# Questions for a nanobody against a bacterial single-stranded DNA-binding protein

The target is a single-stranded DNA-binding protein from Bacteria: MNNCINLTGRLVEDPEIKKISERARVCNFTLASQRDRKGEDGKYTADFIECVLLNTFADKFVTYARKGDLIQVIGRLETTISKKSEYSRKYYKVHCDKWYLLNSASGSEPQLTEEEAEK

The starting nanobody, numbered sequentially from its first residue: DVQLVESGGGLVQPGGSLRLSCAASGRTDRILLMGWFRQAPGKEREFVVAIARNGVIKDAVSLEGRFTISRDNAKNTVYLQINSLRPEDTAVYYCASLVGVPESDRLTEEDFDYWGQGTLVTVSS

Every structure and every binding outcome described here is computed by a predictive model, and none has been measured in a laboratory.

## Leu98 to Ile with Ser104 to Gly

Both substitutions fall in the nanobody's third CDR loop. In the parent sequence, here the starting nanobody, Leu98 makes only marginal contact with the target's Tyr64, and Ser104 has no lasting contact. Does changing both bring about stronger binding than the parent sequence has?

No; predicted binding matches the parent's, which stays as it is. Ile98 still grazes Tyr64, and Gly104 now brushes the target's Lys60. The pose shifts, and the binder's Ala52 comes to rest on Thr63. Swapping one greasy side chain for another of equal size probably changes little at so light a contact.

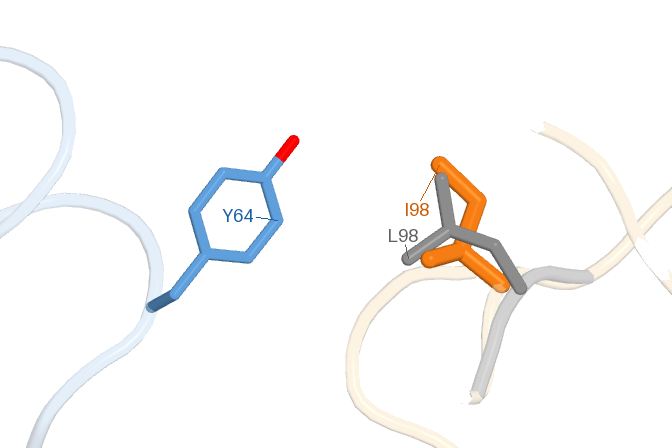
Close-up of Leu98 to Ile beside the target's Tyr64, with the old side chain gray, the new one orange and the target blue. The close-ups each come from a single predicted structure, whose polar contacts are dashed; some don't hold up in repeat predictions, and the text doesn't count them.

## Leu33 to Val with Gly100 to Lys

Leu33, in the first CDR loop, packs against the target's Tyr64. Gly100, in the third, has no steady contact. Is the variant carrying both substitutions predicted to be the better binder here?

Yes, it is predicted better, and both changes carry forward into the parent sequence. Val33 still packs on Tyr64, Lys100 finds no steady partner, and the binder's Asn54 adds packing on the target's Val62. A smaller hydrophobic side chain evidently still suits the tyrosine ring, but the contacts do not show which substitution brings the gain.

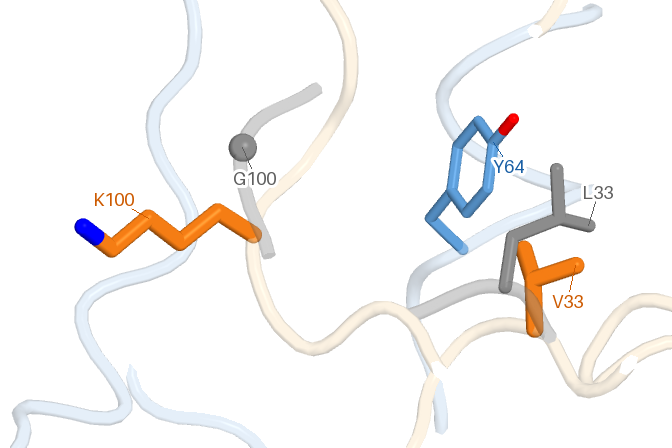
Close-up of Leu33 to Val and Gly100 to Lys, with the target's Tyr64.

## Asn54 to Ile

Asn54 sits in the second CDR loop, where its polar side chain packs against Val62 and Thr63 of the target. Isoleucine is of similar size but purely hydrophobic. If this variant were made, would it lose grip on the target?

Yes, its grip is predicted to loosen, so the parent sequence keeps Asn54. The model settles on no reliable placement for the variant, so there are no new contacts to read. One possible reason is that isoleucine gives up asparagine's ability to hydrogen-bond.

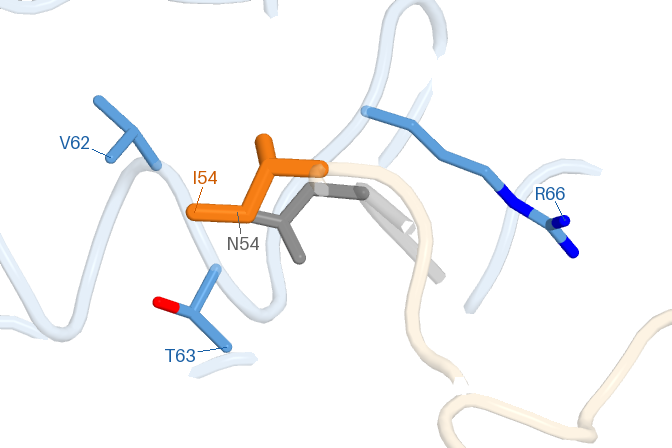
Close-up of Asn54 to Ile near the target's Val62, Thr63 and Arg66.

## Asn54 to Ile with Ile57 to Thr

Here the same substitution at 54 is joined by one at 57, also in the second CDR loop. Asn54 packs on the target's Val62 and Thr63, while Ile57 has no steady contact. Assuming this variant were built, would it beat the parent sequence at binding the target?

Probably not; it is predicted to fall short, and neither change is kept. Again the model offers no dependable pose. Asn54 to Ile already looks unfavorable alone in this parent, so the result says little about threonine at 57.

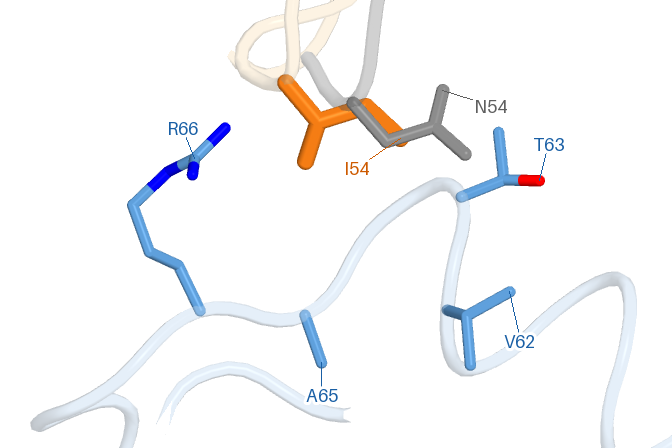
Close-up of Asn54 to Ile near the target's Val62, Thr63, Ala65 and Arg66.

## Leu32 to Ile

Leu32, in the first CDR loop, packs on two target residues, Tyr64 and Leu101. Isoleucine has the same atoms in a different branching pattern. Is the variant going to bind the target worse?

Yes, worse, by the model's estimate, and Leu32 stays. Yet Ile32 packs on the same two residues, so the listed contacts do not explain the loss. Since hydrophobicity barely changes, the shape of the side chain may be what matters.

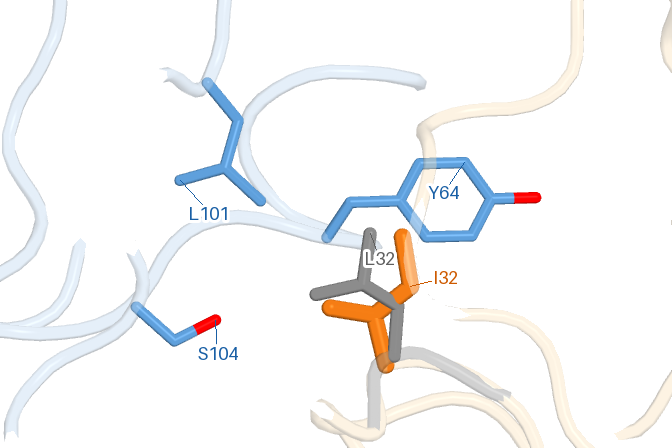
Close-up of Leu32 to Ile by the target's Tyr64, Leu101 and Ser104, with the parent laid onto the variant's pose.

## Asn54 to Ile with Lys58 to Ile

Both positions belong to the second CDR loop. Asn54 packs on the target's Val62 and Thr63; Lys58 makes slight contact with Tyr64. The pair replaces one polar and one charged side chain with hydrophobic ones. Does the variant outperform the parent sequence at binding?

No, it is predicted to underperform by a wide margin, and the parent sequence is unchanged. No trustworthy pose emerges. The drop is larger than for Asn54 to Ile alone, which hints that losing the lysine's charge and reach does harm, though the contacts cannot confirm it.

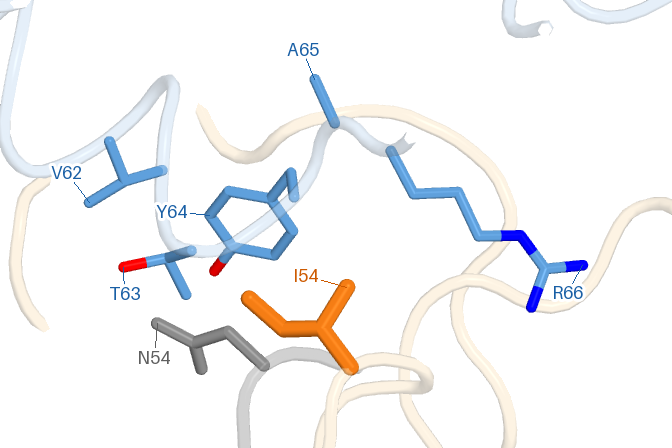
Close-up of Asn54 to Ile near the target's Val62, Thr63, Tyr64, Ala65 and Arg66.

## Val33 to Leu with Ala52 to Gly

The first substitution restores the starting residue at 33, where valine packs on the target's Tyr64. The second trims Ala52, in the second CDR loop, which lightly touches Thr63. Does the combination bring about stronger binding than the parent sequence has?

Yes, stronger binding is predicted, and the parent sequence now carries Leu33 and Gly52 alongside Lys100. Leu33 packs on Tyr64 as valine did, and Gly52 still grazes Thr63. The pose shifts: the binder's Val56 now packs on Val62 and Thr63, while Asn54 gives up its packing there and hydrogen-bonds to the backbone of Ala65. Less bulk at 52 may help the loop settle closer, but the two changes are not separated.

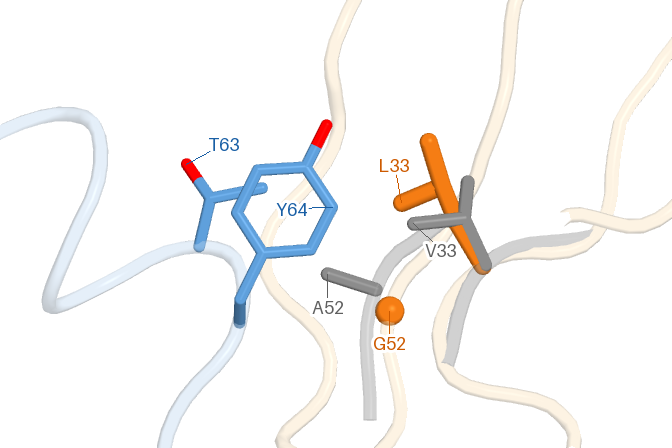
Close-up of Val33 to Leu and Ala52 to Gly by the target's Thr63 and Tyr64, with the parent laid onto the variant's pose.

## Arg53 to Trp with Asn54 to Ser

Arg53, in the second CDR loop, forms a salt bridge with the target's Asp69, hydrogen-bonds to the backbone of Tyr64 and packs on Arg66, despite the like charge there. Its neighbor Asn54 hydrogen-bonds to the backbones of Val62 and Ala65. Is the variant with tryptophan and serine predicted to be the better binder here?

No, it is predicted far worse, and both original residues stay. Trp53 still packs on Arg66, and Ser54 keeps only the bond to Val62. Tryptophan is large but uncharged, so it cannot replace the salt bridge to Asp69, a likely part of the loss.

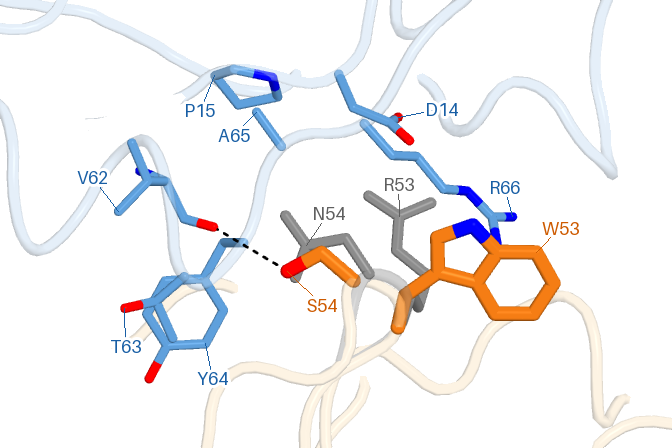
Close-up of Arg53 to Trp and Asn54 to Ser among the target's Asp14, Pro15, Val62, Thr63, Tyr64, Ala65 and Arg66.

## Pro102 to Arg with Asp105 to Arg

In the third CDR loop, Pro102 packs on the target's Tyr64 while its backbone hydrogen-bonds to Lys60. Asp105 lightly touches Thr56 and Lys60. If both became arginine, would the variant lose grip on the target?

Yes, its grip is predicted to loosen greatly, and the parent sequence stands. In a shifted pose, the backbone of Arg102 bonds to Tyr64 instead, Glu103 loses its own backbone bond to Lys60, and Arg105 lies near the target's Arg25, a like charge. Leu33 gains packing on Thr63, evidently too little to compensate. Adding positive charge beside a positively charged stretch of target is the probable fault.

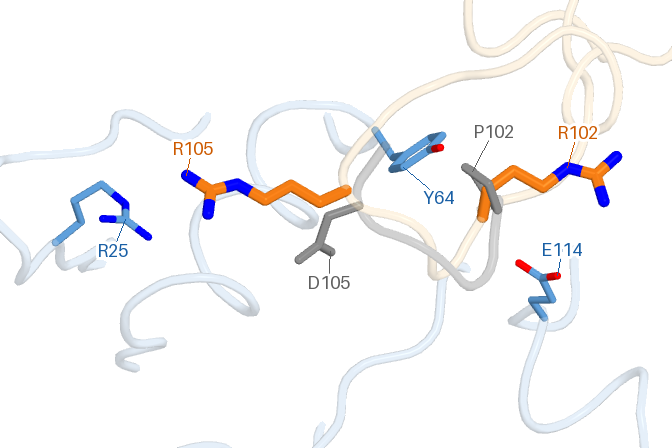
Close-up of Pro102 to Arg and Asp105 to Arg near the target's Arg25, Tyr64 and Glu114, with the parent laid onto the variant's pose.

## Leu32 to Lys with Pro102 to Ser

Leu32 packs on the target's Tyr64 and Leu101. Pro102 also packs on Tyr64, and its backbone hydrogen-bonds to Lys60. Assuming a variant with lysine and serine in their places were built, would it beat the parent sequence at binding the target?

Probably not; it is predicted to fall far short, so neither change is adopted. The model cannot place the variant convincingly. Both substitutions exchange a hydrophobic surface for a polar one, a poor match for Tyr64 and Leu101, though their shares in the loss remain unknown.

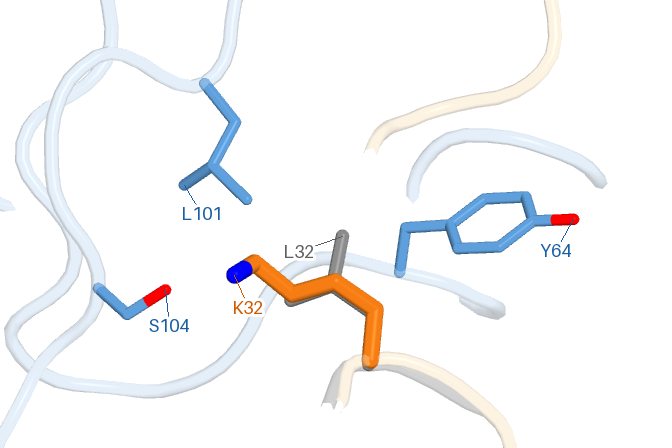
Close-up of Leu32 to Lys by the target's Tyr64, Leu101 and Ser104, with the variant laid onto the parent's pose.

## Pro102 to Met with Ser104 to Gln

Pro102 has the same two roles as before, packing on Tyr64 and bonding through its backbone to Lys60. Ser104 now grazes Lys60. Methionine keeps position 102 hydrophobic, while glutamine lengthens 104. Is the variant going to bind the target worse?

Yes, much worse, according to the prediction, and the parent sequence is retained. No pose is reliable enough to interpret. If position 102 is at fault, hydrophobicity alone is not enough there, and the rigidity of proline may be what flexible methionine lacks.

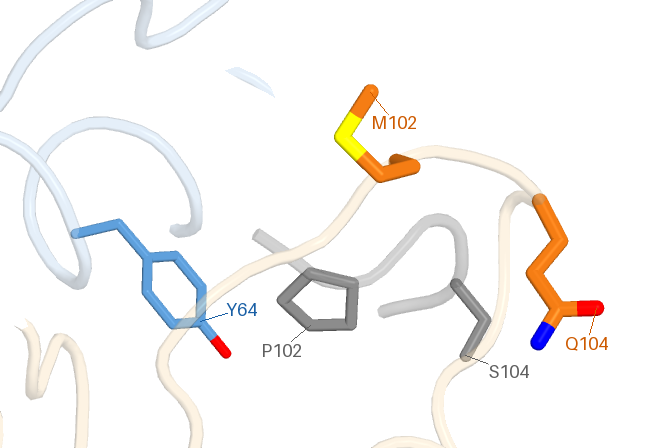
Close-up of Pro102 to Met by the target's Tyr64, with the variant laid onto the parent's pose.

## Leu32 to Phe with Leu107 to Arg

Leu32 packs on the target's Tyr64 and Leu101, and Leu107, in the third CDR loop, brushes Tyr64. The variant puts an aromatic ring at 32 and a positive charge at 107. Does it outperform the parent sequence at binding?

No, it is predicted to underperform badly, and both leucines stay. The model finds no settled arrangement. Phenylalanine may be too bulky for the space leucine fills, and arginine brings charge to a hydrophobic position; the result cannot divide the blame.

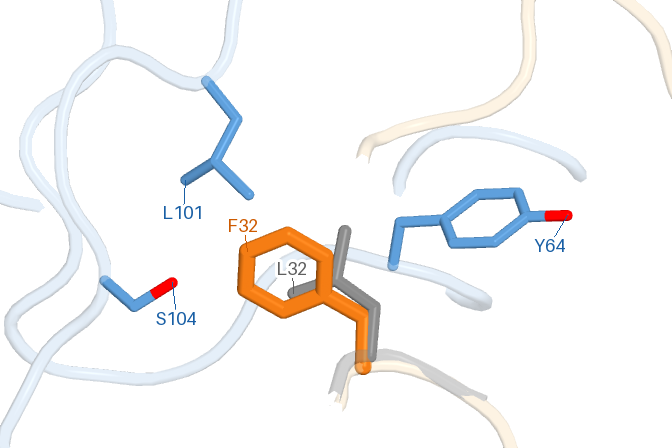
Close-up of Leu32 to Phe by the target's Tyr64, Leu101 and Ser104, with the variant laid onto the parent's pose.

## Arg53 to His

This substitution tests position 53 alone. Arg53 bridges to the target's Asp69, hydrogen-bonds to the backbone of Tyr64 and packs on Arg66. Does histidine bring about stronger binding than the parent sequence has?

No, predicted binding weakens, and Arg53 is kept. His53 still packs on Arg66, but the salt bridge and the bond to Tyr64 are gone. The pose shifts; the backbone of the binder's Asp29 gains a bond to Arg66, while Asn54 loses its bond to Ala65. Histidine is shorter and mostly uncharged at neutral pH, which probably explains the lost bridge.

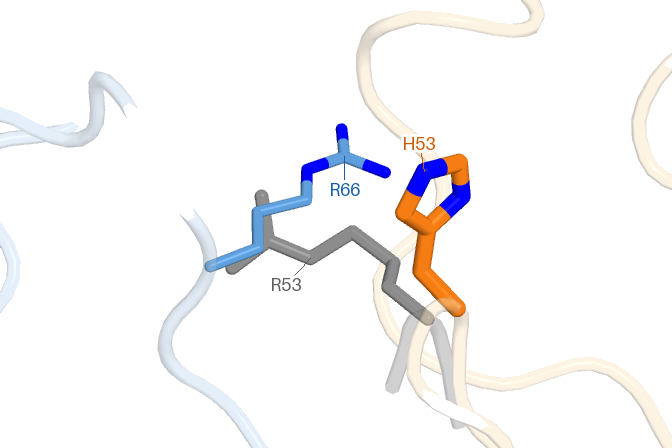
Close-up of Arg53 to His by the target's Arg66, with the parent laid onto the variant's pose.

## Leu32 to Phe with Lys58 to Gly

Phenylalanine returns at 32, where leucine packs on the target's Tyr64 and Leu101. This time it comes with the loss of the whole side chain of Lys58, which packs on Thr63. Is this variant predicted to be the better binder here?

No, it is predicted far worse, and the parent sequence does not change. Once more there is no pose to trust. Glycine cannot supply the packing that lysine gives, and phenylalanine at 32 has now twice accompanied a large loss, each time with a partner that could share the cause.

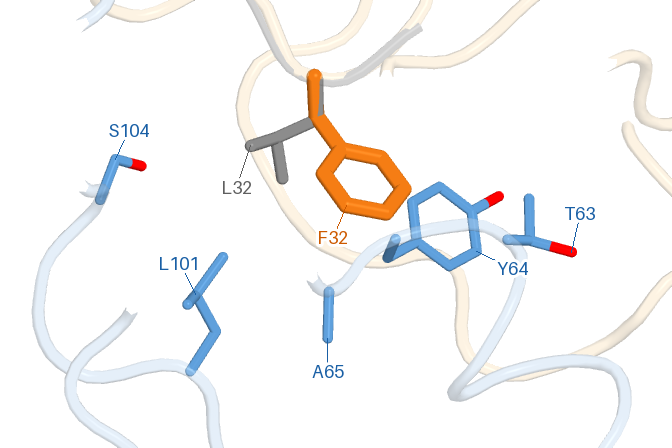
Close-up of Leu32 to Phe near the target's Thr63, Tyr64, Ala65, Leu101 and Ser104, with the variant laid onto the parent's pose.

## Gly52 to Arg with Leu107 to Thr

Gly52 lightly touches the target's Thr63, and Leu107 does the same with Tyr64. Arginine would put a long, charged side chain at 52; threonine would make 107 smaller and more polar. If this variant were made, would it lose grip on the target?

Yes, its grip is predicted to loosen severely, and neither substitution carries forward. No confident arrangement results. Arginine's bulk is a likely problem where glycine sits so near the target, but the change at 107 may contribute.

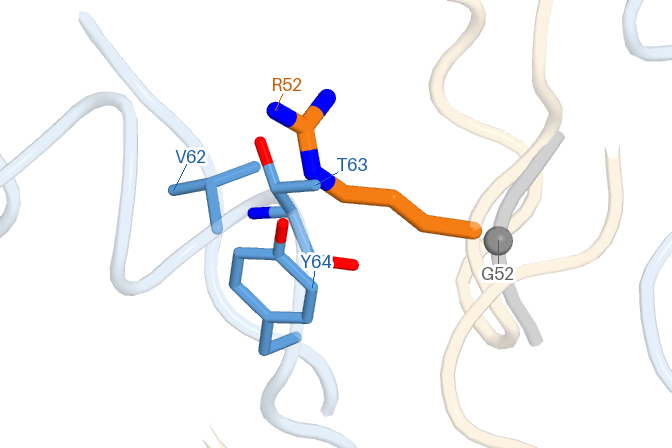
Close-up of Gly52 to Arg by the target's Val62, Thr63 and Tyr64, with the variant laid onto the parent's pose.

## Arg53 to Glu with Leu107 to Pro

Arg53 holds its salt bridge to the target's Asp69, its bond to the backbone of Tyr64 and its packing on Arg66. Leu107 grazes Tyr64. Glutamate reverses the charge at 53, and proline stiffens 107. Assuming this variant were built, would it beat the parent sequence at binding the target?

Probably not; it is predicted to fall far short, and Arg53 and Leu107 remain. The pose is too uncertain to read. Glutamate could in principle attract Arg66, but it would repel Asp69, which may outweigh that; proline's part is unresolved.

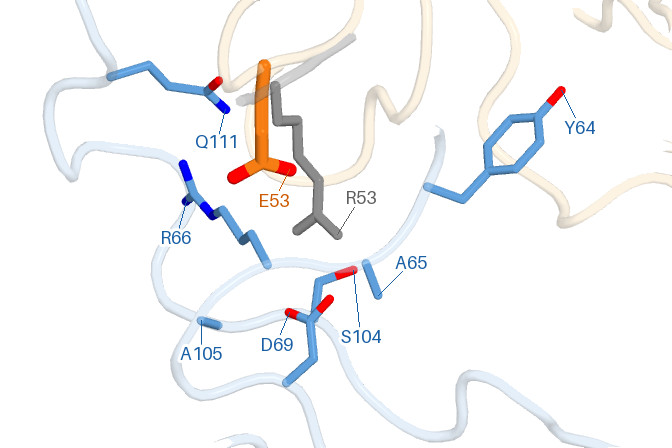
Close-up of Arg53 to Glu near the target's Tyr64, Arg66, Asp69 and neighboring residues, with the variant laid onto the parent's pose.

## Leu33 to Gly with Leu98 to Ile

Leu33 packs on the target's Tyr64, which Leu98 only skims. Glycine removes the side chain at 33, while isoleucine keeps 98 hydrophobic. Is the variant going to bind the target worse?

Yes, worse, the model predicts, and both leucines stay. Gly33 has no steady contact, Ile98 still skims Tyr64, and in the shifted pose Leu32 loses its packing on Tyr64 too. The missing hydrophobic side chain at 33 is the likelier cause, since isoleucine at 98 made no clear difference in its earlier pairing.

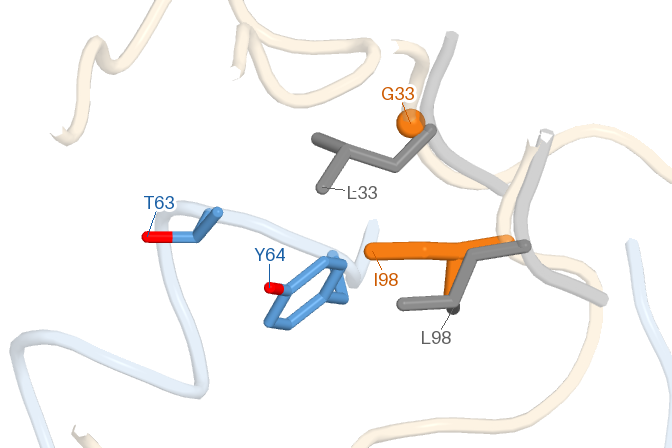
Close-up of Leu33 to Gly and Leu98 to Ile by the target's Thr63 and Tyr64.

## Asn54 to Ile, now beside Leu33 and Gly52

This substitution was predicted to weaken the earlier parent sequence, which had Val33 and Ala52. In the present one, Asn54 hydrogen-bonds to the backbones of the target's Val62 and Ala65. Does the variant outperform the parent sequence at binding?

Yes, it is predicted to outperform it by a wide margin, and Ile54 joins the parent sequence. Ile54 packs on the target's Asp14, Pro15 and Arg66 in place of the two hydrogen bonds. A hydrophobic side chain plausibly suits Pro15 and the carbon chain of Arg66. The reversal suggests that the surrounding loop residues decide whether isoleucine fits, though not which of them matters.

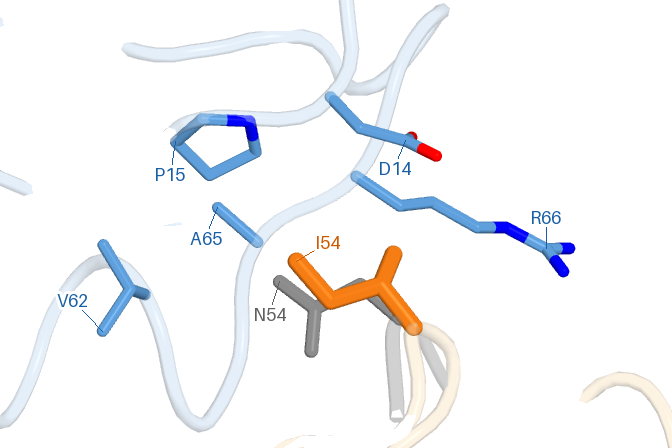
Close-up of Asn54 to Ile by the target's Asp14, Pro15, Val62, Ala65 and Arg66, with the parent laid onto the variant's pose.

The best design overall differs from the start by Ala52 to Gly, Asn54 to Ile and Gly100 to Lys, and is predicted to bind far better: DVQLVESGGGLVQPGGSLRLSCAASGRTDRILLMGWFRQAPGKEREFVVAIGRIGVIKDAVSLEGRFTISRDNAKNTVYLQINSLRPEDTAVYYCASLVKVPESDRLTEEDFDYWGQGTLVTVSS

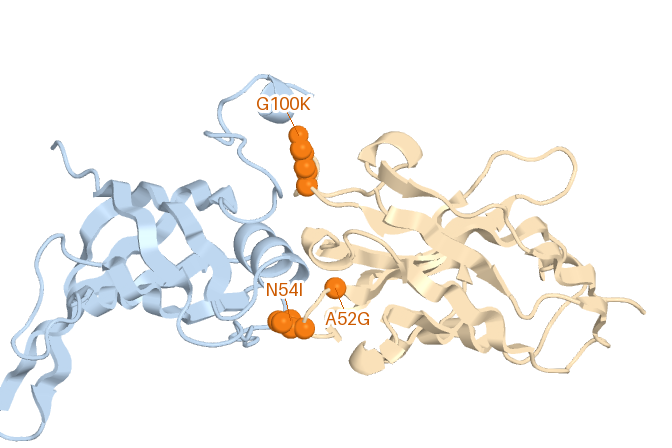
The whole final complex, with the target pale blue, the binder pale orange and the side chains that differ from the start shown as orange spheres.

## What does this target want from a binder?

The predictions favor a hydrophobic center around the target's Tyr64, flanked by one well-placed positive charge. Leucine looks best at 32, against Tyr64 and Leu101: isoleucine alone weakens predicted binding, and phenylalanine and lysine appear only in much weaker pairs. Position 33 wants a hydrophobic side chain, leucine or valine, rather than glycine.

Arginine suits 53, where it can reach Asp69. Histidine alone is predicted worse, and tryptophan and glutamate both occur in far weaker combinations. Next to it, isoleucine at 54 is strongly favored, but only in the parent with Leu33 and Gly52. A substitution that fails in one background can therefore merit another look in a later one.

Small glycine at 52 and lysine at 58 look worth keeping, as does proline at 102, which packs on Tyr64 while its backbone bonds to Lys60. The evidence for all three comes from paired changes, so it is suggestive only. Val56 and Val101 add hydrophobic packing in the final model, and Glu103 contributes a backbone bond to Lys60, but none of these three was varied.

What the predictions advise against is extra positive charge near Lys60 and Arg25, polar or charged replacements at the positions facing Tyr64, and bulk where the second loop runs close to Thr63.